Redesigning a three-helix minibinder for a LysR substrate-binding domain

The target here is a LysR substrate-binding domain-containing protein; LysR-type proteins are a large family of bacterial transcription regulators. The binder is an 83-residue minibinder. Every structure and every verdict on binding below comes from a computer model, and nothing has been measured in a lab.

Target sequence: MKQLKIAYFNQLGRRELDQAKTKFEEEYPDTEVKLISTGYDEAFEKMADGEADLVIADKRDEKDDLEREDLAQVGVMAILPKGSYQSGIQMVDKADLSDMTCFIVAKPEEEVAELHLFKDLYQVKSPFIASNSVEEAALLVASGSGYFLINEIAADLLKNDSLQKLFLTDNGAPMRQTIAAFYAEKNPTIAKFNEILKKEY

Starting binder: HSESSKELEKRAAELRAEYREVAKAYLEILREDRGKPYSPDSPVEEFAAGRRPGPNEELLKELFKEMQEIHKELNEVLKELAA

In silico complex, binder last:
Amino acid sequence: MKQLKIAYFNQLGRRELDQAKTKFEEEYPDTEVKLISTGYDEAFEKMADGEADLVIADKRDEKDDLEREDLAQVGVMAILPKGSYQSGIQMVDKADLSDMTCFIVAKPEEEVAELHLFKDLYQVKSPFIASNSVEEAALLVASGSGYFLINEIAADLLKNDSLQKLFLTDNGAPMRQTIAAFYAEKNPTIAKFNEILKKEY
Amino acid sequence: HSESSKELEKRAAELRAEYREVAKAYLEILREDRGKPYSPDSPVEEFAAGRRPGPNEELLKELFKEMQEIHKELNEVLKELAA
């Protein structure tokens, strides 16, 4: 039995990947899809070490030695205390949050990569506190103690009636994250899996 | 509004206040153990040391569990109010 080893950034979750795995294995029963939950940099390290054939992650800095295929564009969402905005408001500009603490959801070893994303790439101007998990950040935000940012896929999975979820904008323009597949060399197995996966988004 | 609804609303307010106090204590200890929030104007390399367990990690775990318990009870009360 052949394996397709897929490292995915843990914050994207595995819902779409599990659906694609099921469909792929039905069509190609001689190949097992193995999903490996990782940190952001860890996913690419596993590919470099030959422990993953495919990385699923959001696009950030250029990866000059890798090919990629865009899978989806998803909104970036601000998670705020319930009642921060009137119930009809669906968006908040990043500039309006600068006086609030932004929790960065990252384990200690992932902290620099996530801080780089929010501070340098998104240019969020809040003071930052690292949080070990979405649950920790959500509990602190639910108490009125700041906000955090996640994509809309992760936000949809977050069930907490004490929170308000708003799309993040940059000077009025919606902020989006591109989810992509990364690989060293495209082969028929990767091509077919990506075709199936893209439809799950 | 029934008398039962008023009792639930009062309980929710009490739980919210308790929750805020526990979360405040949690954040104060985080700042004591892990320092001030990172500035957006600082180089990323200044954050490279990462967080380390501080002297109060066991207290942080206890407060985290307390926040979880209060939040769970608050959600149960809010669910009853919505029914």

The starting design has three helices, with a long loop between the first and second. In the predicted complex, helix 1 lays Y19, Y26 and L27 along the target's L139, L140 and neighboring residues. The loop brings Y38 to the target's F128 and S42 to its K119. Helix 2 sets V44 and F47 against V112, H116 and L115, and R51, just after it, reaches A130 and N132. Helix 3 places F64, M67, Q68 and H71 over E135, E136, L139 and L140, with H71 also bonding to N160 and S162. Each mutant below is compared with the baseline, meaning the best design so far.

1. The first mutant makes two changes, Y to R at position 19 in helix 1 and Y to R at position 38 in the loop. In this model, the pair appears to leave the binder far worse at binding the target, so the baseline stands. Y19 hydrogen-bonds to the backbone of L139 and rests on L139, A142 and S143, while Y38 covers F128 and pairs with it backbone to backbone. The model finds no trustworthy placement for either arginine. A likely reason is that long, charged chains replace aromatic rings on largely nonpolar ground, though the pair can't be separated.

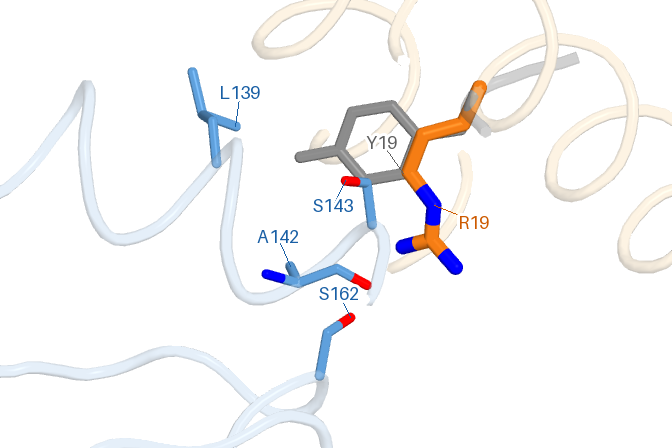
Y to R at position 19, with the mutant laid onto the earlier design's pose: old side chain gray, new one orange, and target residues L139, A142, S143 and S162 blue. The close-ups each come from a single predicted structure, whose polar contacts are dashed; the text goes by what most predictions agree on, which may be fewer bonds.

2. Next comes A to F at position 48, in helix 2. The change seems not to matter for binding, by the model's estimate, and it is not kept. A48 has no steady contact with the target; F48 reaches E111, V112 and L115. Meanwhile S42 loses its backbone hydrogen bond to K119, V44 comes away from V112, and H71 loses its bond to S162. The new nonpolar contact is probably offset by these losses.

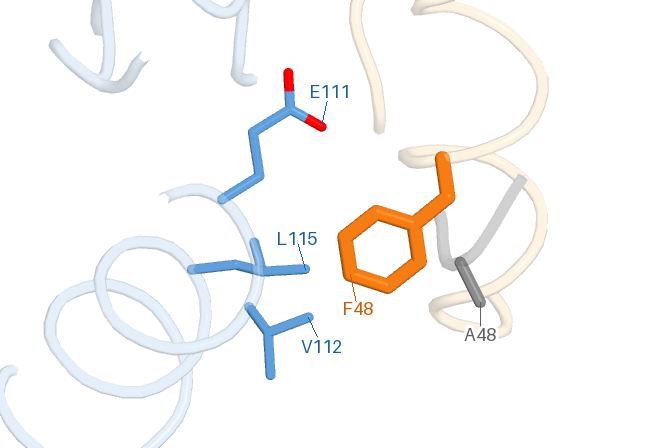
A to F at position 48, with the old binder laid onto the new pose, near target residues E111, V112 and L115.

3. This mutant pairs L to F at position 27, in helix 1, with R to Q at position 51, just after helix 2. Predicted affinity for the target after the two changes is reduced, and the baseline stays. F27 keeps L27's contacts with F103 and L140 and adds I129 and S145. R51 sits on A130 and hydrogen-bonds to N132, whereas Q51 holds nothing steadily. The direct losses are all at position 51, but with both changes made at once, neither can be blamed alone.

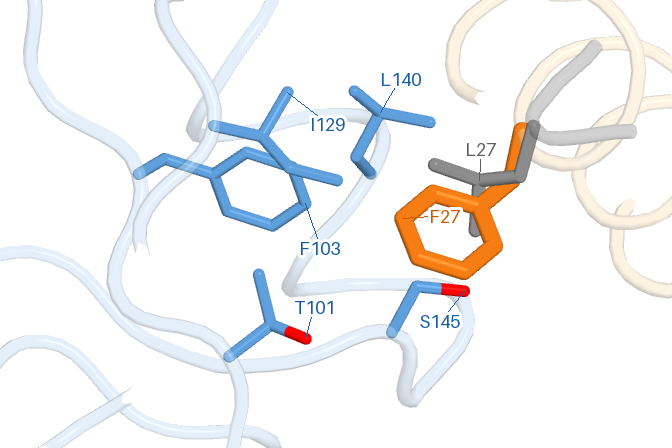
L to F at position 27, near target residues T101, F103, I129, L140 and S145.

4. Here the changes are F to K at position 64 and E to A at position 80, both in helix 3. In this model, they appear to leave the binder better at binding the target, and both carry forward into a new baseline. F64 lies against E135, E136 and L139. K64 keeps E135 and L139 and forms a salt bridge with E135, a sensible match of positive charge to an acidic patch. Position 80 has no steady contact before or after, so its share is unknown. Around them, Q68 gains L139 while Y19 and H71 let go of it.

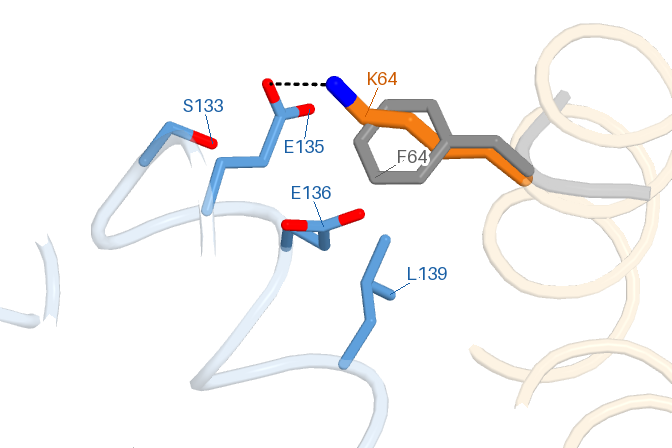
F to K at position 64, near target residues S133, E135, E136 and L139.

5. Position 38 returns alone, this time as Y to K. The change seems to hurt binding badly, the model predicts, and it is dropped. In the current baseline Y38 rests on L115, K119 and F128 and shares a backbone hydrogen bond with F128. K38 keeps no steady contact at all. The likely reason is that a flexible, charged chain can't stand in for an aromatic ring against F128.

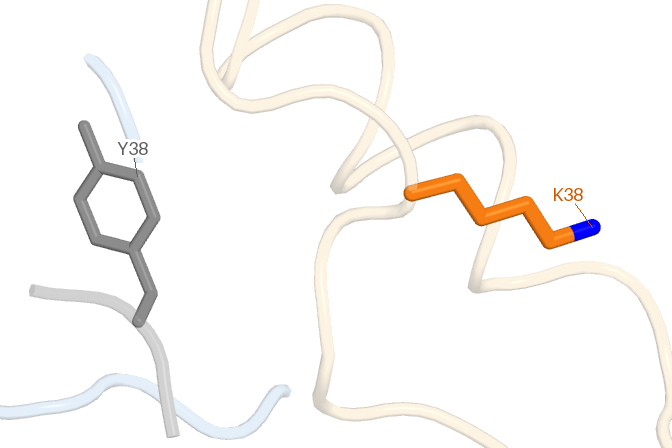
Y to K at position 38, with the old binder laid onto the new pose; no target residue is close enough to be drawn.

6. Two changes come together: A to K at position 48 in helix 2, and K to Y at position 64 in helix 3. Predicted affinity for the target after them is strongly reduced, and the baseline keeps A48 and K64. Position 48 has no steady contact either way. Y64 touches E136 and L139 but gives up the salt bridge with E135. Y19 and H71 regain L139, while Q68 loses it and H71 loses its packing against S162. Losing a positive charge beside two glutamates may well matter, but A48K can't be cleared.

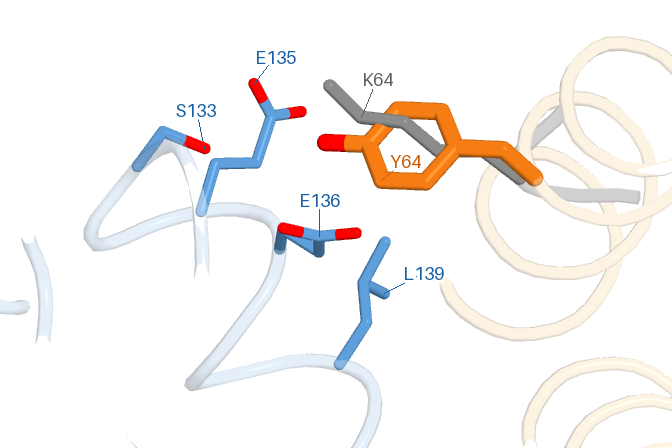
K to Y at position 64, near target residues S133, E135, E136 and L139.

7. Position 19 in helix 1 now goes from Y to L. In this model, the change appears to leave the binder better at binding the target, and L19 joins the baseline. Y19 hydrogen-bonds to the backbone of L139 and sits on A142 and S143; L19 gives up the bond and keeps the other two contacts. H71 gains L139 and N75 gains a hydrogen bond to N160, while Y26 loses E136, L27 loses F103, and K64 shifts from E135 to E136. A compact nonpolar side chain plausibly suits the small A142.

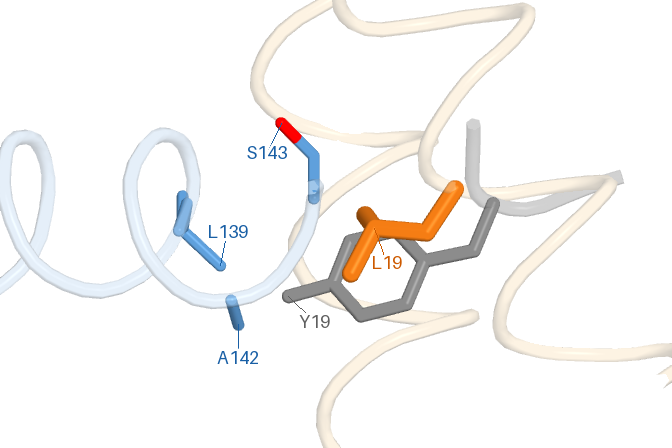
Y to L at position 19, near target residues L139, A142 and S143.

8. This mutant combines L to M at position 30 in helix 1 with F to L at position 47 in helix 2. The two changes seem to hurt binding, according to the model, and neither is kept. L30 only grazes I129, while M30 settles on L140. At position 47, both side chains rest on L115. Y26 and L27 regain E136 and F103, R34 forms a salt bridge with E136, and K64 loses its hold there. The contacts on the whole look no poorer, so they don't explain the drop.

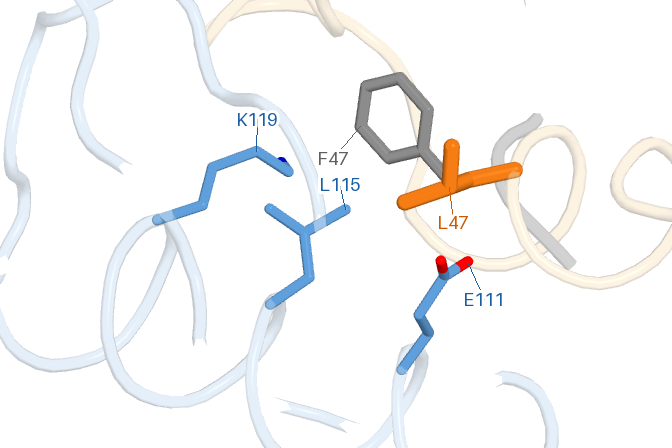
F to L at position 47, near target residues E111, L115 and K119.

9. Position 38 in the loop is changed from Y to E. Predicted affinity for the target is strongly reduced, and Y38 stays. The tyrosine covers F128 and shares a backbone hydrogen bond with it; E38 loses that bond and makes only fleeting contact with P127 and F128. P40 leaves S126, V44 leaves K119 and K64 leaves E136, though Y26, L27 and R34 gain contacts. As with lysine, the probable problem is a charged side chain where a ring had covered F128.

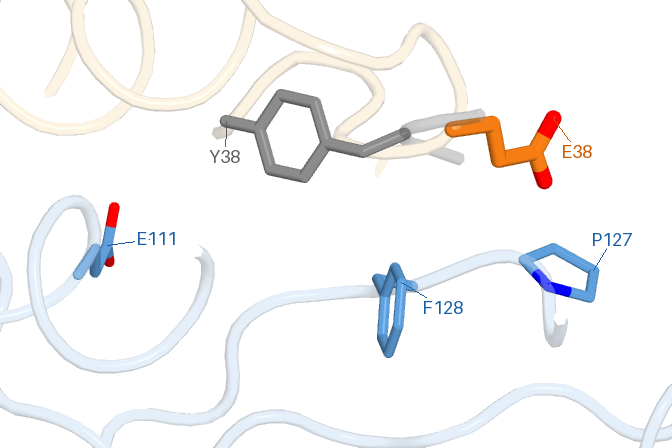
Y to E at position 38, near target residues E111, P127 and F128.

10. A few residues along the same loop, S becomes N at position 42. In this model, the change appears to leave the binder far worse at binding the target, so the serine remains. S42 makes a backbone hydrogen bond to K119, and N42 has no steady contact. P40 also leaves K125 and S126, and V44 leaves K119, against gains for Y26, L27 and R34. Yet A48F lost the same S42 bond at no predicted cost, so the contacts don't fully account for so large a drop.

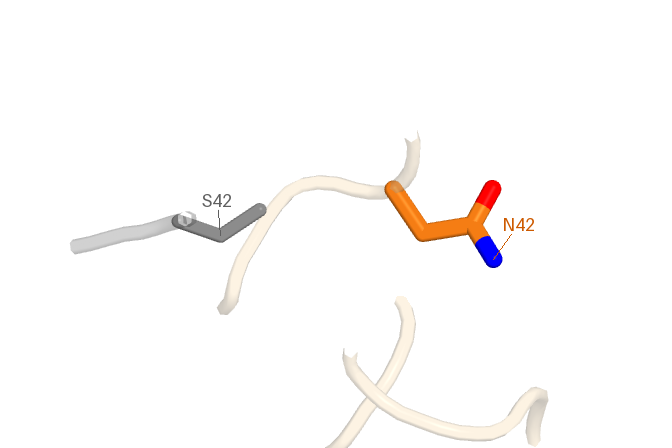
S to N at position 42, with the old binder laid onto the new pose; no target residue is close enough to be drawn.

11. Position 48 in helix 2 is tried as A to L. The change seems not to matter for binding in the model's view, and A48 is retained. The alanine grazes V112, where L48 makes firm contact. P40 adds K119 and F128, and F47 adds I104, but S42 loses its backbone bond to K119 and V44 loses its packing there. As with phenylalanine, extra nonpolar contact seems to be balanced by losses nearby.

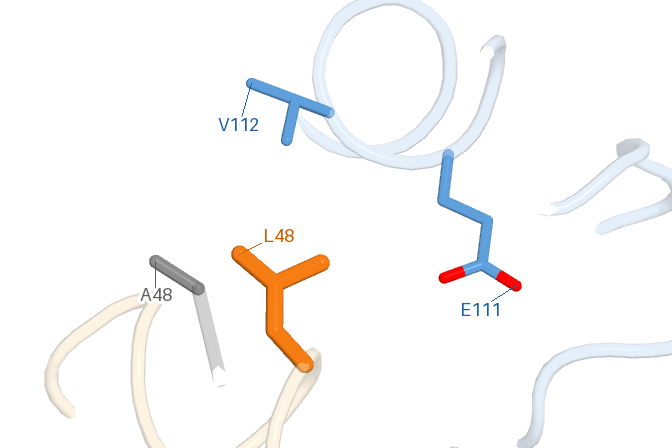
A to L at position 48, with the old binder laid onto the new pose, near target residues E111 and V112.

12. Back in helix 1, position 19 changes from L to E. Predicted affinity for the target is strongly reduced, and L19 stays in the baseline. The leucine touches A142 and S143; E19 keeps only S143. Farther off, H71 loses its bond to S162 and N75 its bond to N160, while Y26 and R34 pick up E136 and K64 moves from E136 to E135. A charged side chain is likely a poor partner for nonpolar A142.

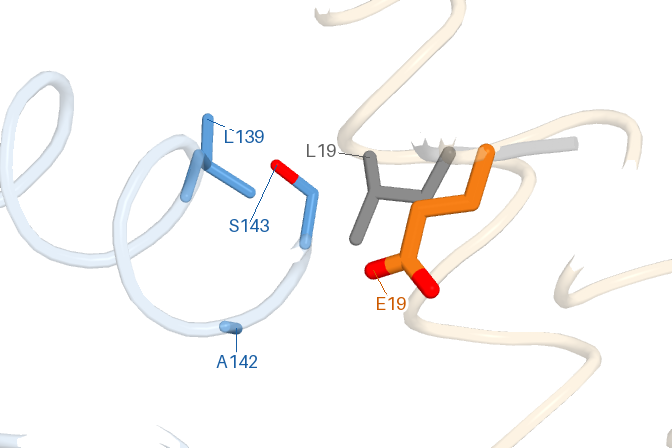
L to E at position 19, near target residues L139, A142 and S143.

13. Two changes fall in helix 2, V to W at position 44 and F to I at position 47. In this model, they appear to leave the binder no better or worse at binding the target, and neither carries forward. V44 packs against L115, H116 and K119; W44 trades these for V112, H116 and D120, with a hydrogen bond to D120. I47 keeps F47's contact with L115 and adds K119, and R34 bonds to the backbone of A130. These visible gains bring no predicted benefit, and the contacts don't say why.

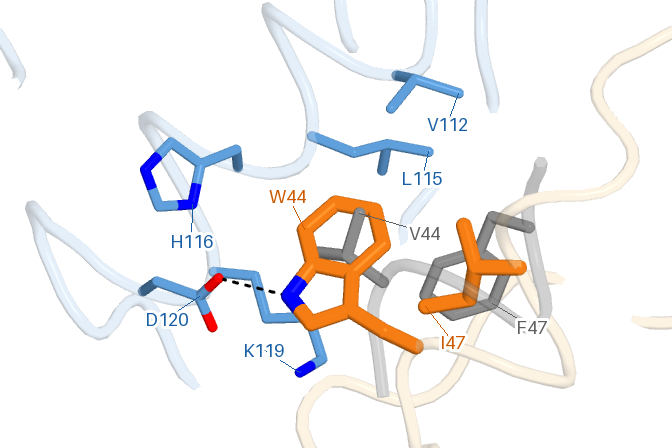
V to W at position 44 and F to I at position 47, near target residues V112, L115, H116, K119 and D120.

14. This mutant joins L to I at position 30 in helix 1 with Y to T at position 38 in the loop. The pair seems to hurt binding severely, the model suggests, and the baseline is unchanged. Position 30 merely grazes I129 in both versions. T38 keeps the backbone hydrogen bond with F128 but loses the side-chain packing. F47 gains F128, Y26 and R34 gain E136, and V44 loses K119. The backbone bond alone is apparently not enough without the ring, although L30I is also present.

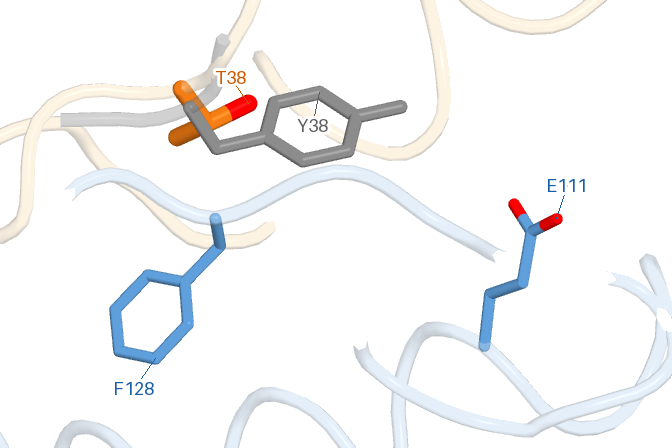
Y to T at position 38, near target residues E111 and F128.

15. The next pair is S to T at position 42 and R to Q at position 51, on either side of helix 2. Predicted affinity for the target after both changes is about unchanged, and neither is adopted. S42 loses its backbone bond to K119. R51, which touches P108, E111 and A130 and hydrogen-bonds to N132 and the backbone of A106, gives way to a glutamine with no steady contact. Y26, L27 and R34 gain contacts elsewhere, which may compensate.

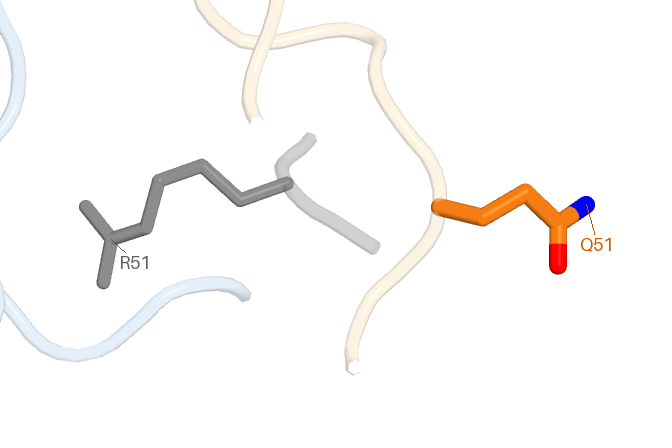
R to Q at position 51, with the old binder laid onto the new pose; no target residue is close enough to be drawn.

16. In helix 3, H becomes N at position 71. In this model, the change appears to leave the binder better at binding the target, and N71 enters the baseline. Both side chains rest on L139 and hydrogen-bond to N160 and S162. Y26 gains E136 and N75 gains D161. The smaller polar side chain keeps every direct contact, so those contacts alone don't explain the improvement.

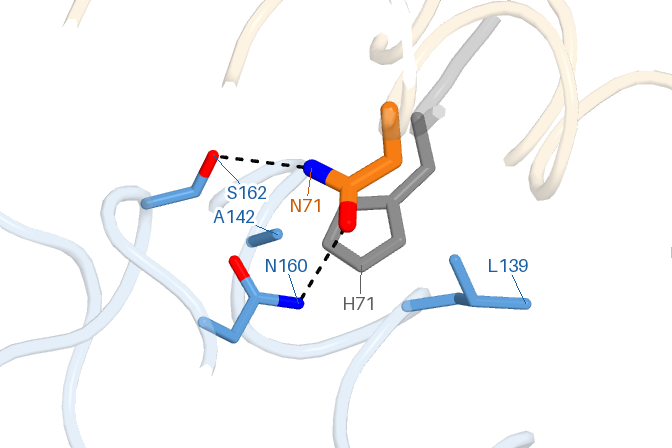
H to N at position 71, near target residues L139, A142, N160 and S162.

17. Two changes meet the same stretch of target: L to F at position 19 in helix 1 and M to R at position 67 in helix 3. Together they seem to hurt binding badly, by the model's reckoning, and both are discarded. L19 sits on A142 and S143, and M67 on L139 and L140. For F19 and R67 the model can't settle on a reliable position. Arginine's charge looks ill-suited to two leucines, but F19's part remains unresolved.

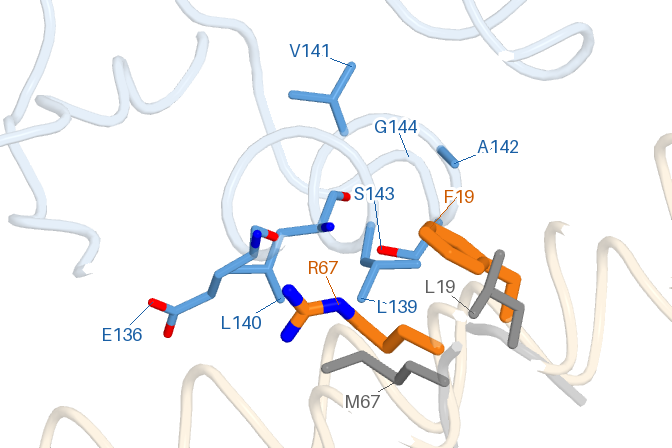
L to F at position 19 and M to R at position 67, with the mutant laid onto the earlier design's pose, near target residues E136, L139, L140, V141, A142, S143 and G144.

18. Position 42 in the loop changes from S to Q. Predicted affinity for the target is about unchanged, and the serine stays. Q42 keeps the backbone hydrogen bond to K119, and R51 gains contact with P108. The longer side chain adds no steady contact of its own, which is in keeping with a neutral result.

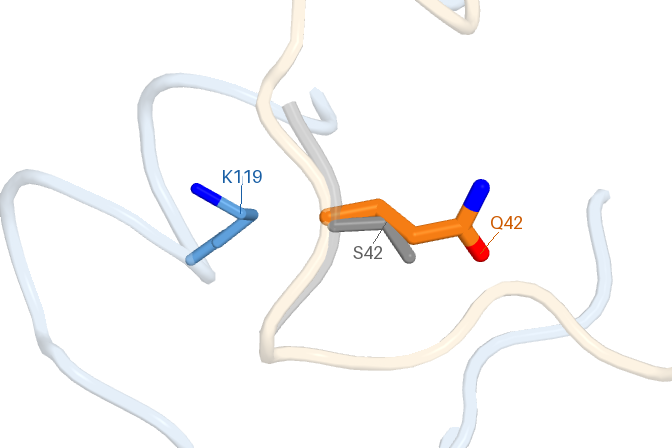
S to Q at position 42, near target residue K119.

The best design overall is therefore the one reached with H71N. It carries four changes from the start, Y19L, F64K, E80A and H71N, and is predicted to bind far better than the starting design.

Final binder: HSESSKELEKRAAELRAELREVAKAYLEILREDRGKPYSPDSPVEEFAAGRRPGPNEELLKELKKEMQEINKELNEVLKALAA

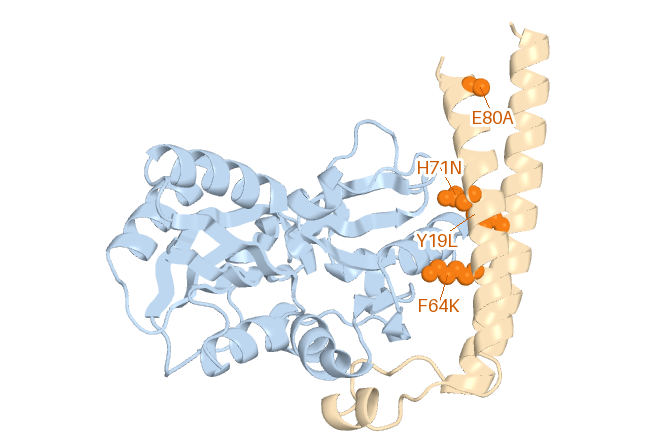
The whole final complex, with the target pale blue, the binder pale orange and the side chains that differ from the start shown as orange spheres.

What does this target want from a binder? Above all, the predictions favor an aromatic side chain at position 38, where Y38 covers F128 and L115. Lysine and glutamate each fail there alone, and arginine and threonine fail in pairs. Threonine even keeps the backbone bond, which points to the ring itself.

The strip formed by L139, L140, A142 and S143 favors nonpolar side chains. Leucine at position 19 is predicted to beat tyrosine, and glutamate does badly. Arginine at 19, phenylalanine at 19 and arginine at 67 appear only in losing pairs, so they are best treated with caution. L27 and M67 serve this strip too.

Near E135 and E136, the predictions favor a positive charge: lysine at position 64 is in a winning pair, and its replacement by tyrosine is in a losing one. By N160 and S162, small polar side chains suit best, with N71 and N75 both hydrogen-bonding there.

Other positions call for restraint. At 42, serine and glutamine look equivalent and threonine is tolerated alongside R51Q, but asparagine is best avoided, for reasons the contacts leave open. At 48, larger nonpolar side chains add contact without predicted gain. R51 makes a salt bridge with E111 in the final model, yet its loss has mixed results in pairs, so its value is uncertain. F47 also remains a reasonable choice, since neither replacement paired with another change brings an improvement.